# Mutating a nanobody against THAP domain-containing protein 4

The target is THAP domain-containing protein 4 from Anthophila, possibly a single domain of it: MKKLTMHEAIKPLAWLKGIWKTRENCPGNGKFPTITPFEYHEEMNWYSIGQPILNYVAKSWDAETKKPLHYEMGFLKIIPDTNKIHLLLSHNFGVTTIEEGTFEDKIIKLRSTNITRPTKGASSHKVIKIQREFKLIENCLQHKLYMATENTPELHEHLCAVYIRKDDA

The starting nanobody, numbered sequentially along its chain, is: DVQLQESGGGLVQAGGSLRLSCAASGSIDNLRQIGWWRQAPGKEREFVARILLTGTKELADSVKGRFTISIDSAENTLALQMNRLKPEDTAVYYCFAFRFFEYWGQGTQVTVSS

Here is the predicted structure of the unmutated complex.
Amino acid sequence: MKKLTMHEAIKPLAWLKGIWKTRENCPGNGKFPTITPFEYHEEMNWYSIGQPILNYVAKSWDAETKKPLHYEMGFLKIIPDTNKIHLLLSHNFGVTTIEEGTFEDKIIKLRSTNITRPTKGASSHKVIKIQREFKLIENCLQHKLYMATENTPELHEHLCAVYIRKDDA
Amino acid sequence: DVQLQESGGGLVQAGGSLRLSCAASGSIDNLRQIGWWRQAPGKEREFVARILLTGTKELADSVKGRFTISIDSAENTLALQMNRLKPEDTAVYYCFAFRFFEYWGQGTQVTVSS
């Protein structure tokens, strides 16, 4: 099996590449005004197969019960000759999202521009806005996610976690 | 999306009992939190009861000792048993779940007559 060289177009985000996991003694925190706060663990993988994109898979589970929570996967790309990025995701709760934003240094900021679900069967309330930040701080990755819903329309921090890199070689 | 459908509302005399049920699409055991909120006319929606992913149950002070919340995994439903009902329990009762974001049912009317 040949090792594929990371495509030049996505190399500005090479710092994101790898398998990242929350430490057992440092779980992520979840909160929102309508729920009791909880703790979670997450593993995410940002990888390249030589195309001008990063592939992304993230899996989370409850820190106490170990039950699976979120699973999301998709693709990140840089718009050529810009610092603009697109993140396209599918989520295991039946939603797809298009998130757009920018990178600068070792910070990625994204906001949802499309949140789509199947047309059949309606929830009474929708997520209306998602914002995310990925930031590399002293070899640890931080991910913060903010959310607003129709019933809770102000943007609130929902998820926050810090990850360490597992070697990808 | 998670779809939630309530049933079991109705008219009942004070002191009586009623059992609400909520059916969910997909496995109810995988939701981070699932429970009940209610809204009386002219008032804000208020928390009634919930079950956390850990199995811990939380009830509002106003219903402790009178209401019981449970999950029937075989039927994939959430239930709210309401005993010793009072006129102030009159409200629309909403099933609520949280996974990535909020999911609400359409509501079922509970009316407690004097």

All structures and changes in binding described here are computed predictions, and none has been measured.

## Step 1: F98Y

Per the model, F98Y probably leaves recognition of the target intact. In CDR3 of the binder, F98 lies against target F32, I35, M147 and H158. Tyrosine keeps I35 and H158, trades F32 and M147 for F38, and adds a hydrogen bond to H158. The gains and losses appear to cancel, and the starting design remains the parent sequence.

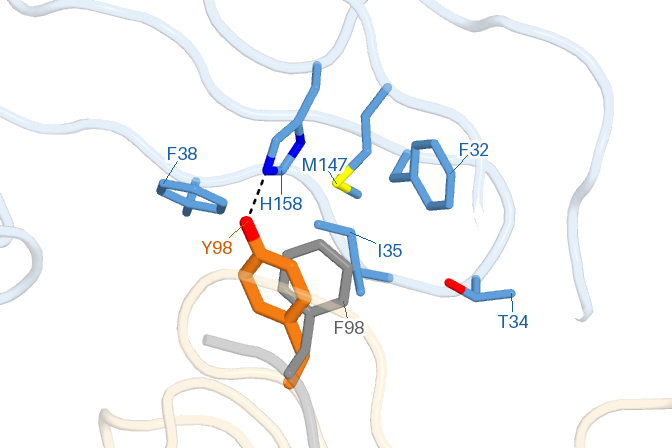
F98Y is shown near target F32, I35, F38, M147 and H158, with the old side chain in gray, the new one in orange and target residues in blue. Throughout, dashed lines are the polar contacts of just the one model drawn; the discussion ignores those that don't recur across predictions.

## Step 2: T54I

Binding is evaluated for T54I, which is predicted to weaken it. The CDR2 threonine rests against target E64 and T65, whereas isoleucine touches only E64. Replacing a hydroxyl with hydrocarbon beside an acidic loop residue plausibly makes a poorer match. The mutation is discarded.

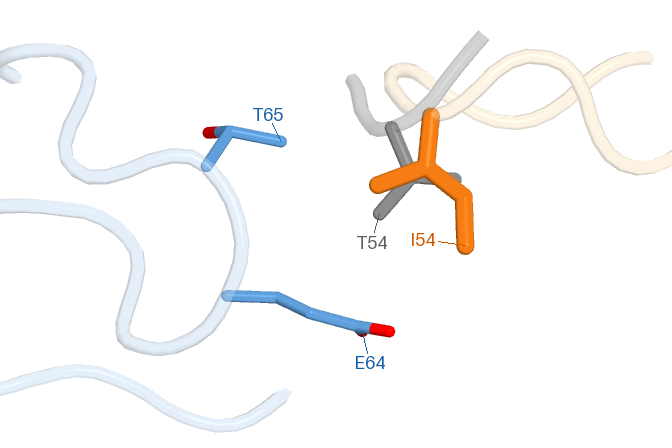
T54I is shown beside target E64 and T65.

## Step 3: L53G and F98V

The L53G/F98V variant is expected to bind far less strongly than the parent sequence. In the parent, L53 of CDR2 meets target D62 and K67, while F98 occupies a largely hydrophobic site. The variant cannot be placed on the target with confidence, so its contacts are unknown. Valine may be too small to replace the ring, but the mutations arrive together and neither can be singled out. Both are dropped.

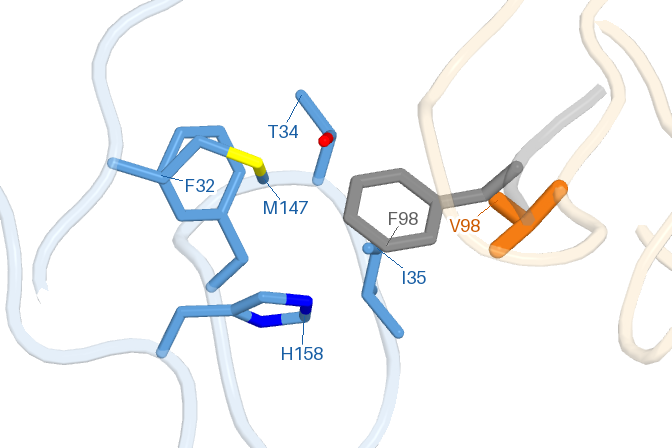
F98V is shown with target F32, T34, I35, M147 and H158.

## Step 4: L53A and F100L

According to the model, L53A with F100L probably impairs recognition. The binder's F100, in CDR3, ordinarily lies against target H70 and F93 and forms a backbone hydrogen bond to H158. The variant has no reliable modelled arrangement. Losing a flat ring beside aromatic partners is one possible cause, and shortening binder residue 53 is another. The parent sequence stands.

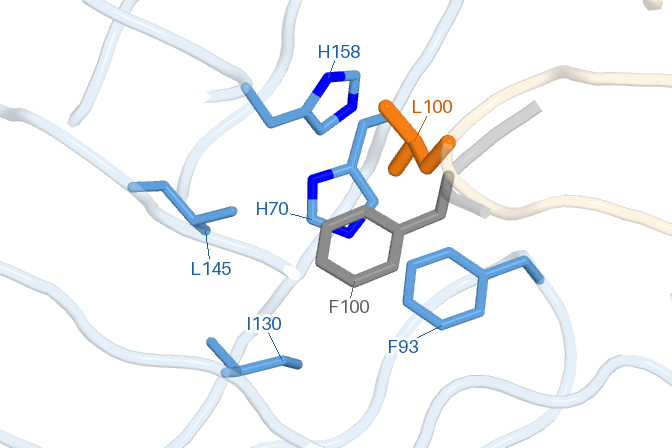
F100L is shown among target H70, F93, I130, L145 and H158.

## Step 5: L52D and F101I

When binding is computed for L52D with F101I, the pair neither helps nor hurts appreciably. In CDR2, L52 touches target T36, while aspartate finds no lasting partner. In CDR3, isoleucine retains the contacts of F101 with target F93 and V127, and exchanges V95 and M147 for H125.

Nearby contacts also shift: binder D29 gains a backbone hydrogen bond to target K67, and binder L53 moves from target D62 and K67 to T65. Such adjustments may offset the losses. Neither mutation is kept.

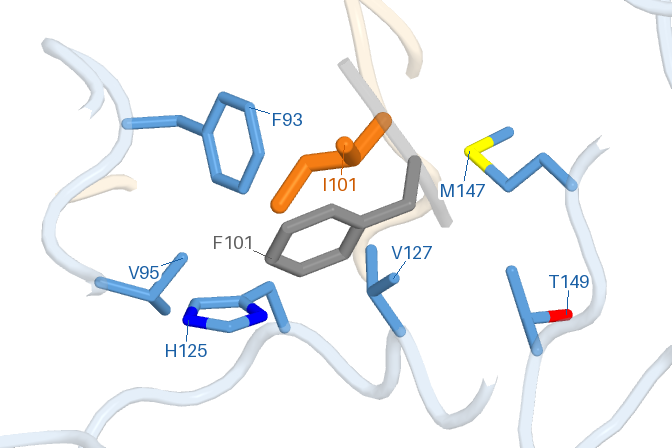
F101I is shown with target F93, V95, H125, V127 and M147.

## Step 6: T54N

The T54N variant is predicted to bind more strongly than the parent sequence. Asparagine gives up the threonine's contact with target T65 but stays against E64 and forms a hydrogen bond to it. An amide can donate to a carboxylate, which isoleucine cannot, and it reaches farther than the threonine hydroxyl. That likely explains the order of the three residues. T54N enters the parent sequence.

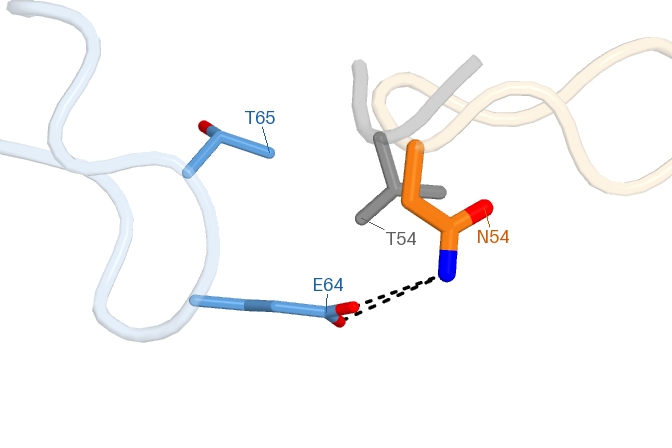
T54N is shown next to target E64 and T65.

## Step 7: R32N and F98Y

In the model, R32N together with F98Y probably enhances recognition. In the current parent, R32 of CDR1 lies against target F38 and L69 and forms a salt bridge with D62. Asparagine only grazes these three. Binder Y98 again contacts target I35 and F38 and hydrogen-bonds to H158. Elsewhere, binder Q3 and R50 gain hydrogen bonds to the backbones of target G121 and T34, respectively.

F98Y alone made little difference in an earlier background, so the gain may depend on R32N or on the combination. Both positions border target F38, and a shorter residue 32 might leave the tyrosine more room, although the contacts do not establish this. Both mutations are carried forward.

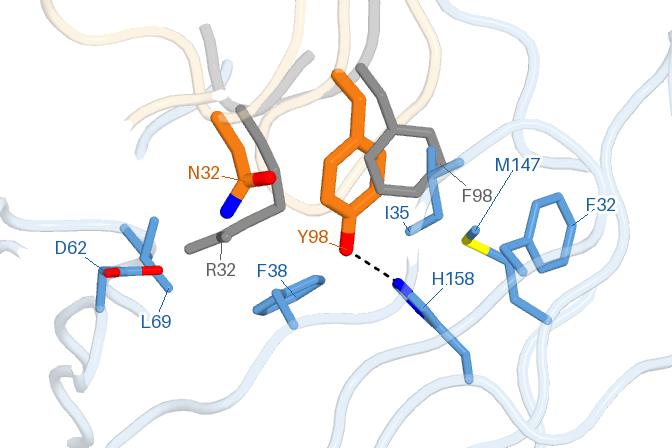
F98Y and R32N are shown with target F32, I35, F38, D62, L69, M147 and H158.

## Step 8: Y98M

Evaluation of Y98M predicts a large loss of binding. The tyrosine engages target I35, F38 and H158, whereas the methionine variant yields no trustworthy complex. Because this mutation is made alone, it suggests that hydrophobicity is not enough at binder position 98. A rigid aromatic ring seems to be needed, consistent with the similar showing of phenylalanine and tyrosine and with the decline of the valine-containing variant. Y98 stays.

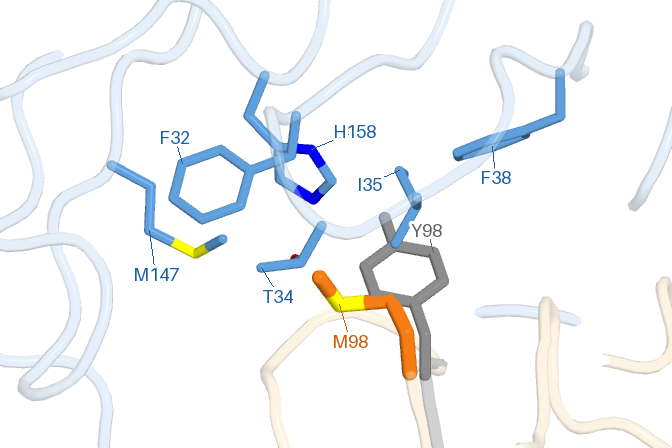
Y98M is shown amid target F32, I35, F38, M147 and H158.

## Step 9: N32S and R50K

The N32S/R50K variant is expected to bind about as strongly as the parent sequence. Serine at binder position 32 merely brushes target L69, a small change from an already marginal role. In CDR2, lysine preserves the hydrogen bond from R50 to the backbone of target T34, but loses the contact with I35 and the hydrogen bond to T36. Binder D1 gains a backbone-to-backbone hydrogen bond with target F93, which may compensate. The parent sequence is unchanged.

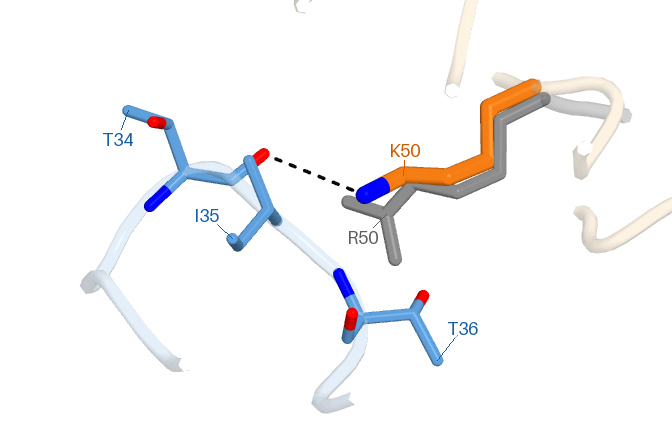
R50K is shown alongside target T34, I35 and T36.

## Step 10: L53S and F100Y

Per the model, L53S with F100Y probably improves recognition. Binder L53 presses a nonpolar side chain against the charged target residues D62 and K67. Serine instead hydrogen-bonds to D62, and its backbone bonds to K67. At binder position 100, tyrosine keeps the phenylalanine's contacts with target H70, F93 and L159, loses H158, and shows no new hydrogen bond.

Removing leucine from a charged patch is a reasonable explanation, but the credit cannot be divided between the mutations. Both join the parent sequence.

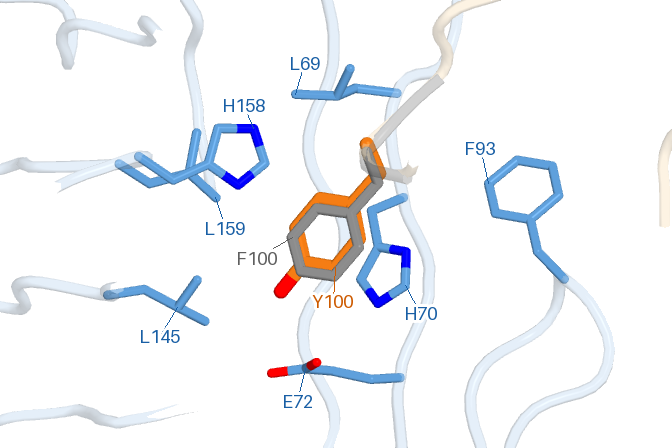
F100Y is shown with target H70, E72, F93, H158 and L159.

## Step 11: Q33Y and Y100L

Binding is computed for Q33Y with Y100L, and the pair hurts it severely. In CDR1, Q33 lies against target I35 and T36 and hydrogen-bonds to the T36 backbone, while binder Y100 meets target H70, F93 and L159. No dependable complex emerges for the variant. A bulky ring at position 33 could crowd the target loop, and leucine removes the ring at position 100, so either or both may be responsible. Neither is retained.

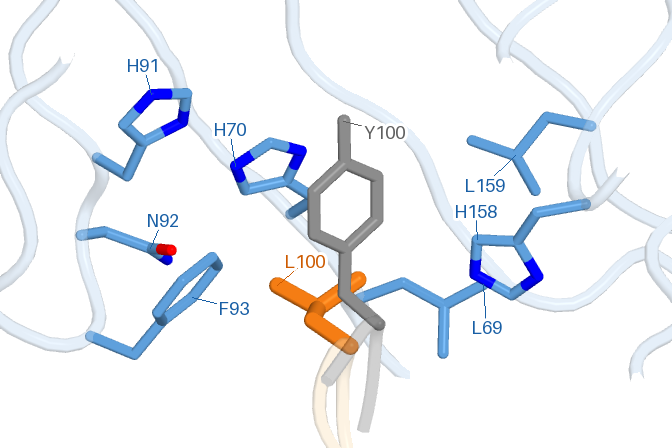
Y100L is shown near target L69, H70, F93, H158 and L159.

## Step 12: S53L and E58Q

The S53L/E58Q variant is predicted to bind less strongly than the parent sequence. Restoring leucine at binder position 53 replaces the hydrogen bonds to target D62 and K67 with packing against D62, T65 and K67. Also in CDR2, glutamine keeps the hydrogen bond that E58 makes to target T36 but no longer packs against it. The result fits the idea that leucine suits this charged patch poorly, though E58Q may contribute. Both are set aside.

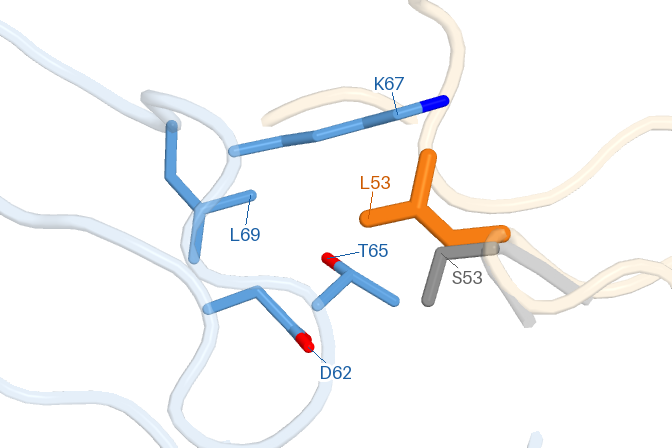
S53L is shown beside target D62, T65, K67 and L69.

## Step 13: T56R

By the model's estimate, T56R probably leaves recognition much as it was. This CDR2 threonine has no persistent contact with the target, and even the long arginine only skims target T36. The position appears to lie at the rim of the interface, where an added charge has little to engage. T56 is retained.

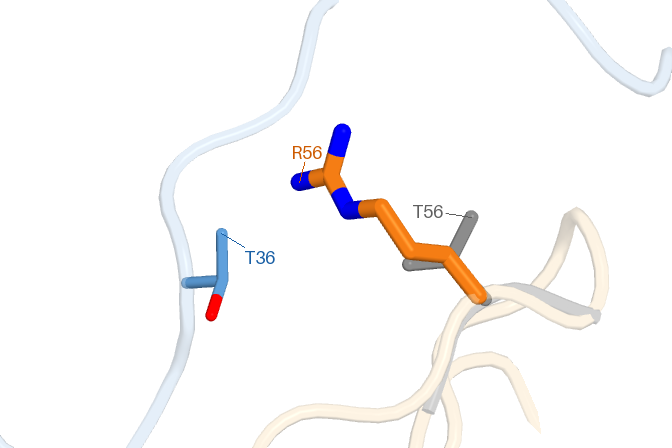
T56R is shown near target T36.

## Step 14: S53G

Evaluation of S53G predicts no real gain or loss of binding. Glycine loses the serine's hydrogen bond to target D62 but keeps the backbone bond to K67. The hydroxyl therefore seems dispensable, and small size or the backbone interaction may matter more. This also points to F98V as the likelier source of the large loss in step 3, although the background differs. The parent sequence keeps S53.

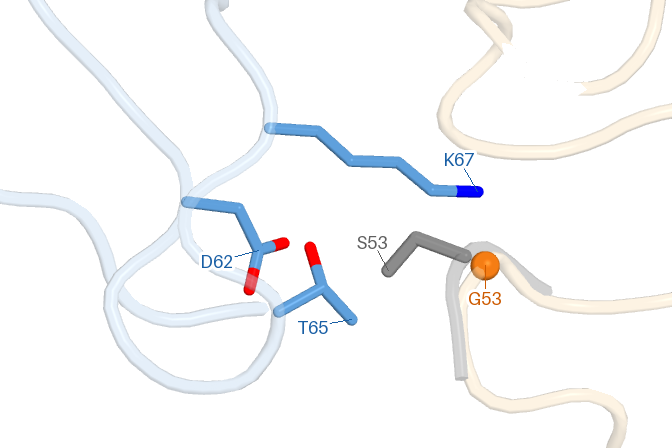
S53G is shown with target D62, T65 and K67.

## Step 15: N54H and Y100W

The N54H/Y100W variant is expected to bind more weakly than the parent sequence. Histidine still touches target E64 but lacks the asparagine's hydrogen bond. Tryptophan keeps target H70, F93 and L159, extends to Y40, S60 and L69, and adds a hydrogen bond to H70 and a backbone bond to H158. Binder N32 also gains a hydrogen bond to target D62.

The broader interface thus brings no predicted benefit. The lost E64 bond or the cost of accommodating a larger ring may outweigh it, but this pair cannot distinguish the two. Both mutations are discarded.

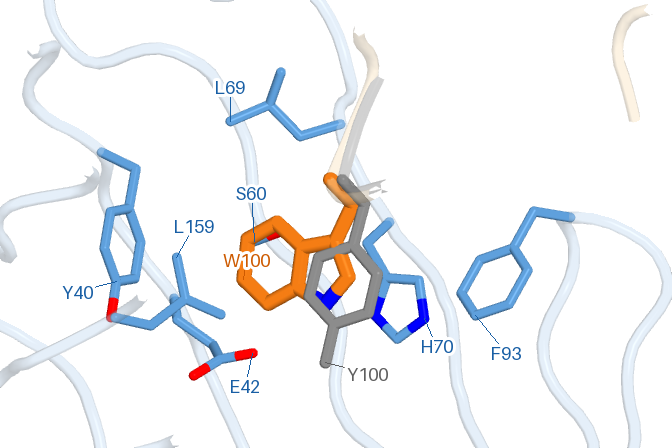
Y100W is shown among target Y40, S60, L69, H70, F93 and L159.

## Step 16: L31I and Y100L

Per the model, L31I with Y100L probably impairs recognition. In CDR1, L31 makes only glancing contact with target K67, and isoleucine makes none that persists. Leucine at binder position 100 keeps target H70 and F93 but loses L159. Every variant carrying L100 fares worse than its parent, which suggests a preference for a ring, although each also carries a second mutation. Neither change is adopted.

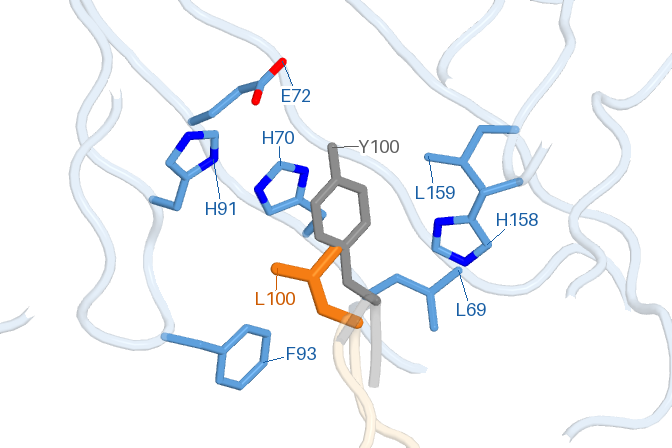
Y100L is shown with target H70, E72, F93, H158 and L159.

## The resulting design

The best design carries R32N, L53S, T54N, F98Y and F100Y. It is predicted to bind far better than the starting nanobody, and its interface is modelled with confidence.

Its sequence is: DVQLQESGGGLVQAGGSLRLSCAASGSIDNLNQIGWWRQAPGKEREFVARILSNGTKELADSVKGRFTISIDSAENTLALQMNRLKPEDTAVYYCFAYRYFEYWGQGTQVTVSS

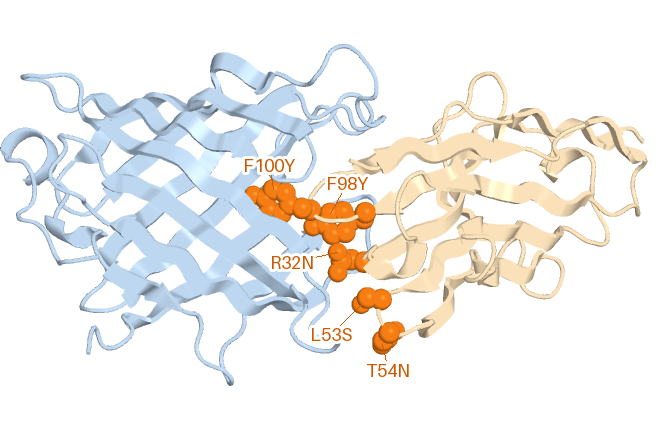
The whole final complex is shown with the target in pale blue, the binder in pale orange and the side chains that differ from the start as orange spheres.

## What the target asks of a binder

The predictions favor an aromatic core in CDR3. Binder position 98 calls for tyrosine or phenylalanine against target I35 and H158. Position 100 does well with a similar ring against target H70, F93 and L159. Binder F101 covers a mostly hydrophobic patch including target V95, V127 and M147, and isoleucine is tolerated there, at least alongside L52D.

Toward the target's charged stretch from D62 to K67, the predictions favor compact residues: asparagine at binder position 54 to hydrogen-bond with E64, and serine or glycine at position 53, with its backbone bonded to K67. Binder position 32 can be small and polar, with no need for a salt bridge, and position 56 appears to matter little.

Binder Q33, E58 and E102 supply hydrogen bonds around target T34 and T36, while binder D1 and Q3 bond to the target's G121–S123 loop. These persist in the best design, but none is tested alone.

The clearest changes to avoid, by these predictions, are methionine at position 98 and isoleucine at position 54. Paired mutations also argue, less directly, against valine at 98, leucine at 53 or 100, tyrosine at 33, and histidine at 54 combined with tryptophan at 100.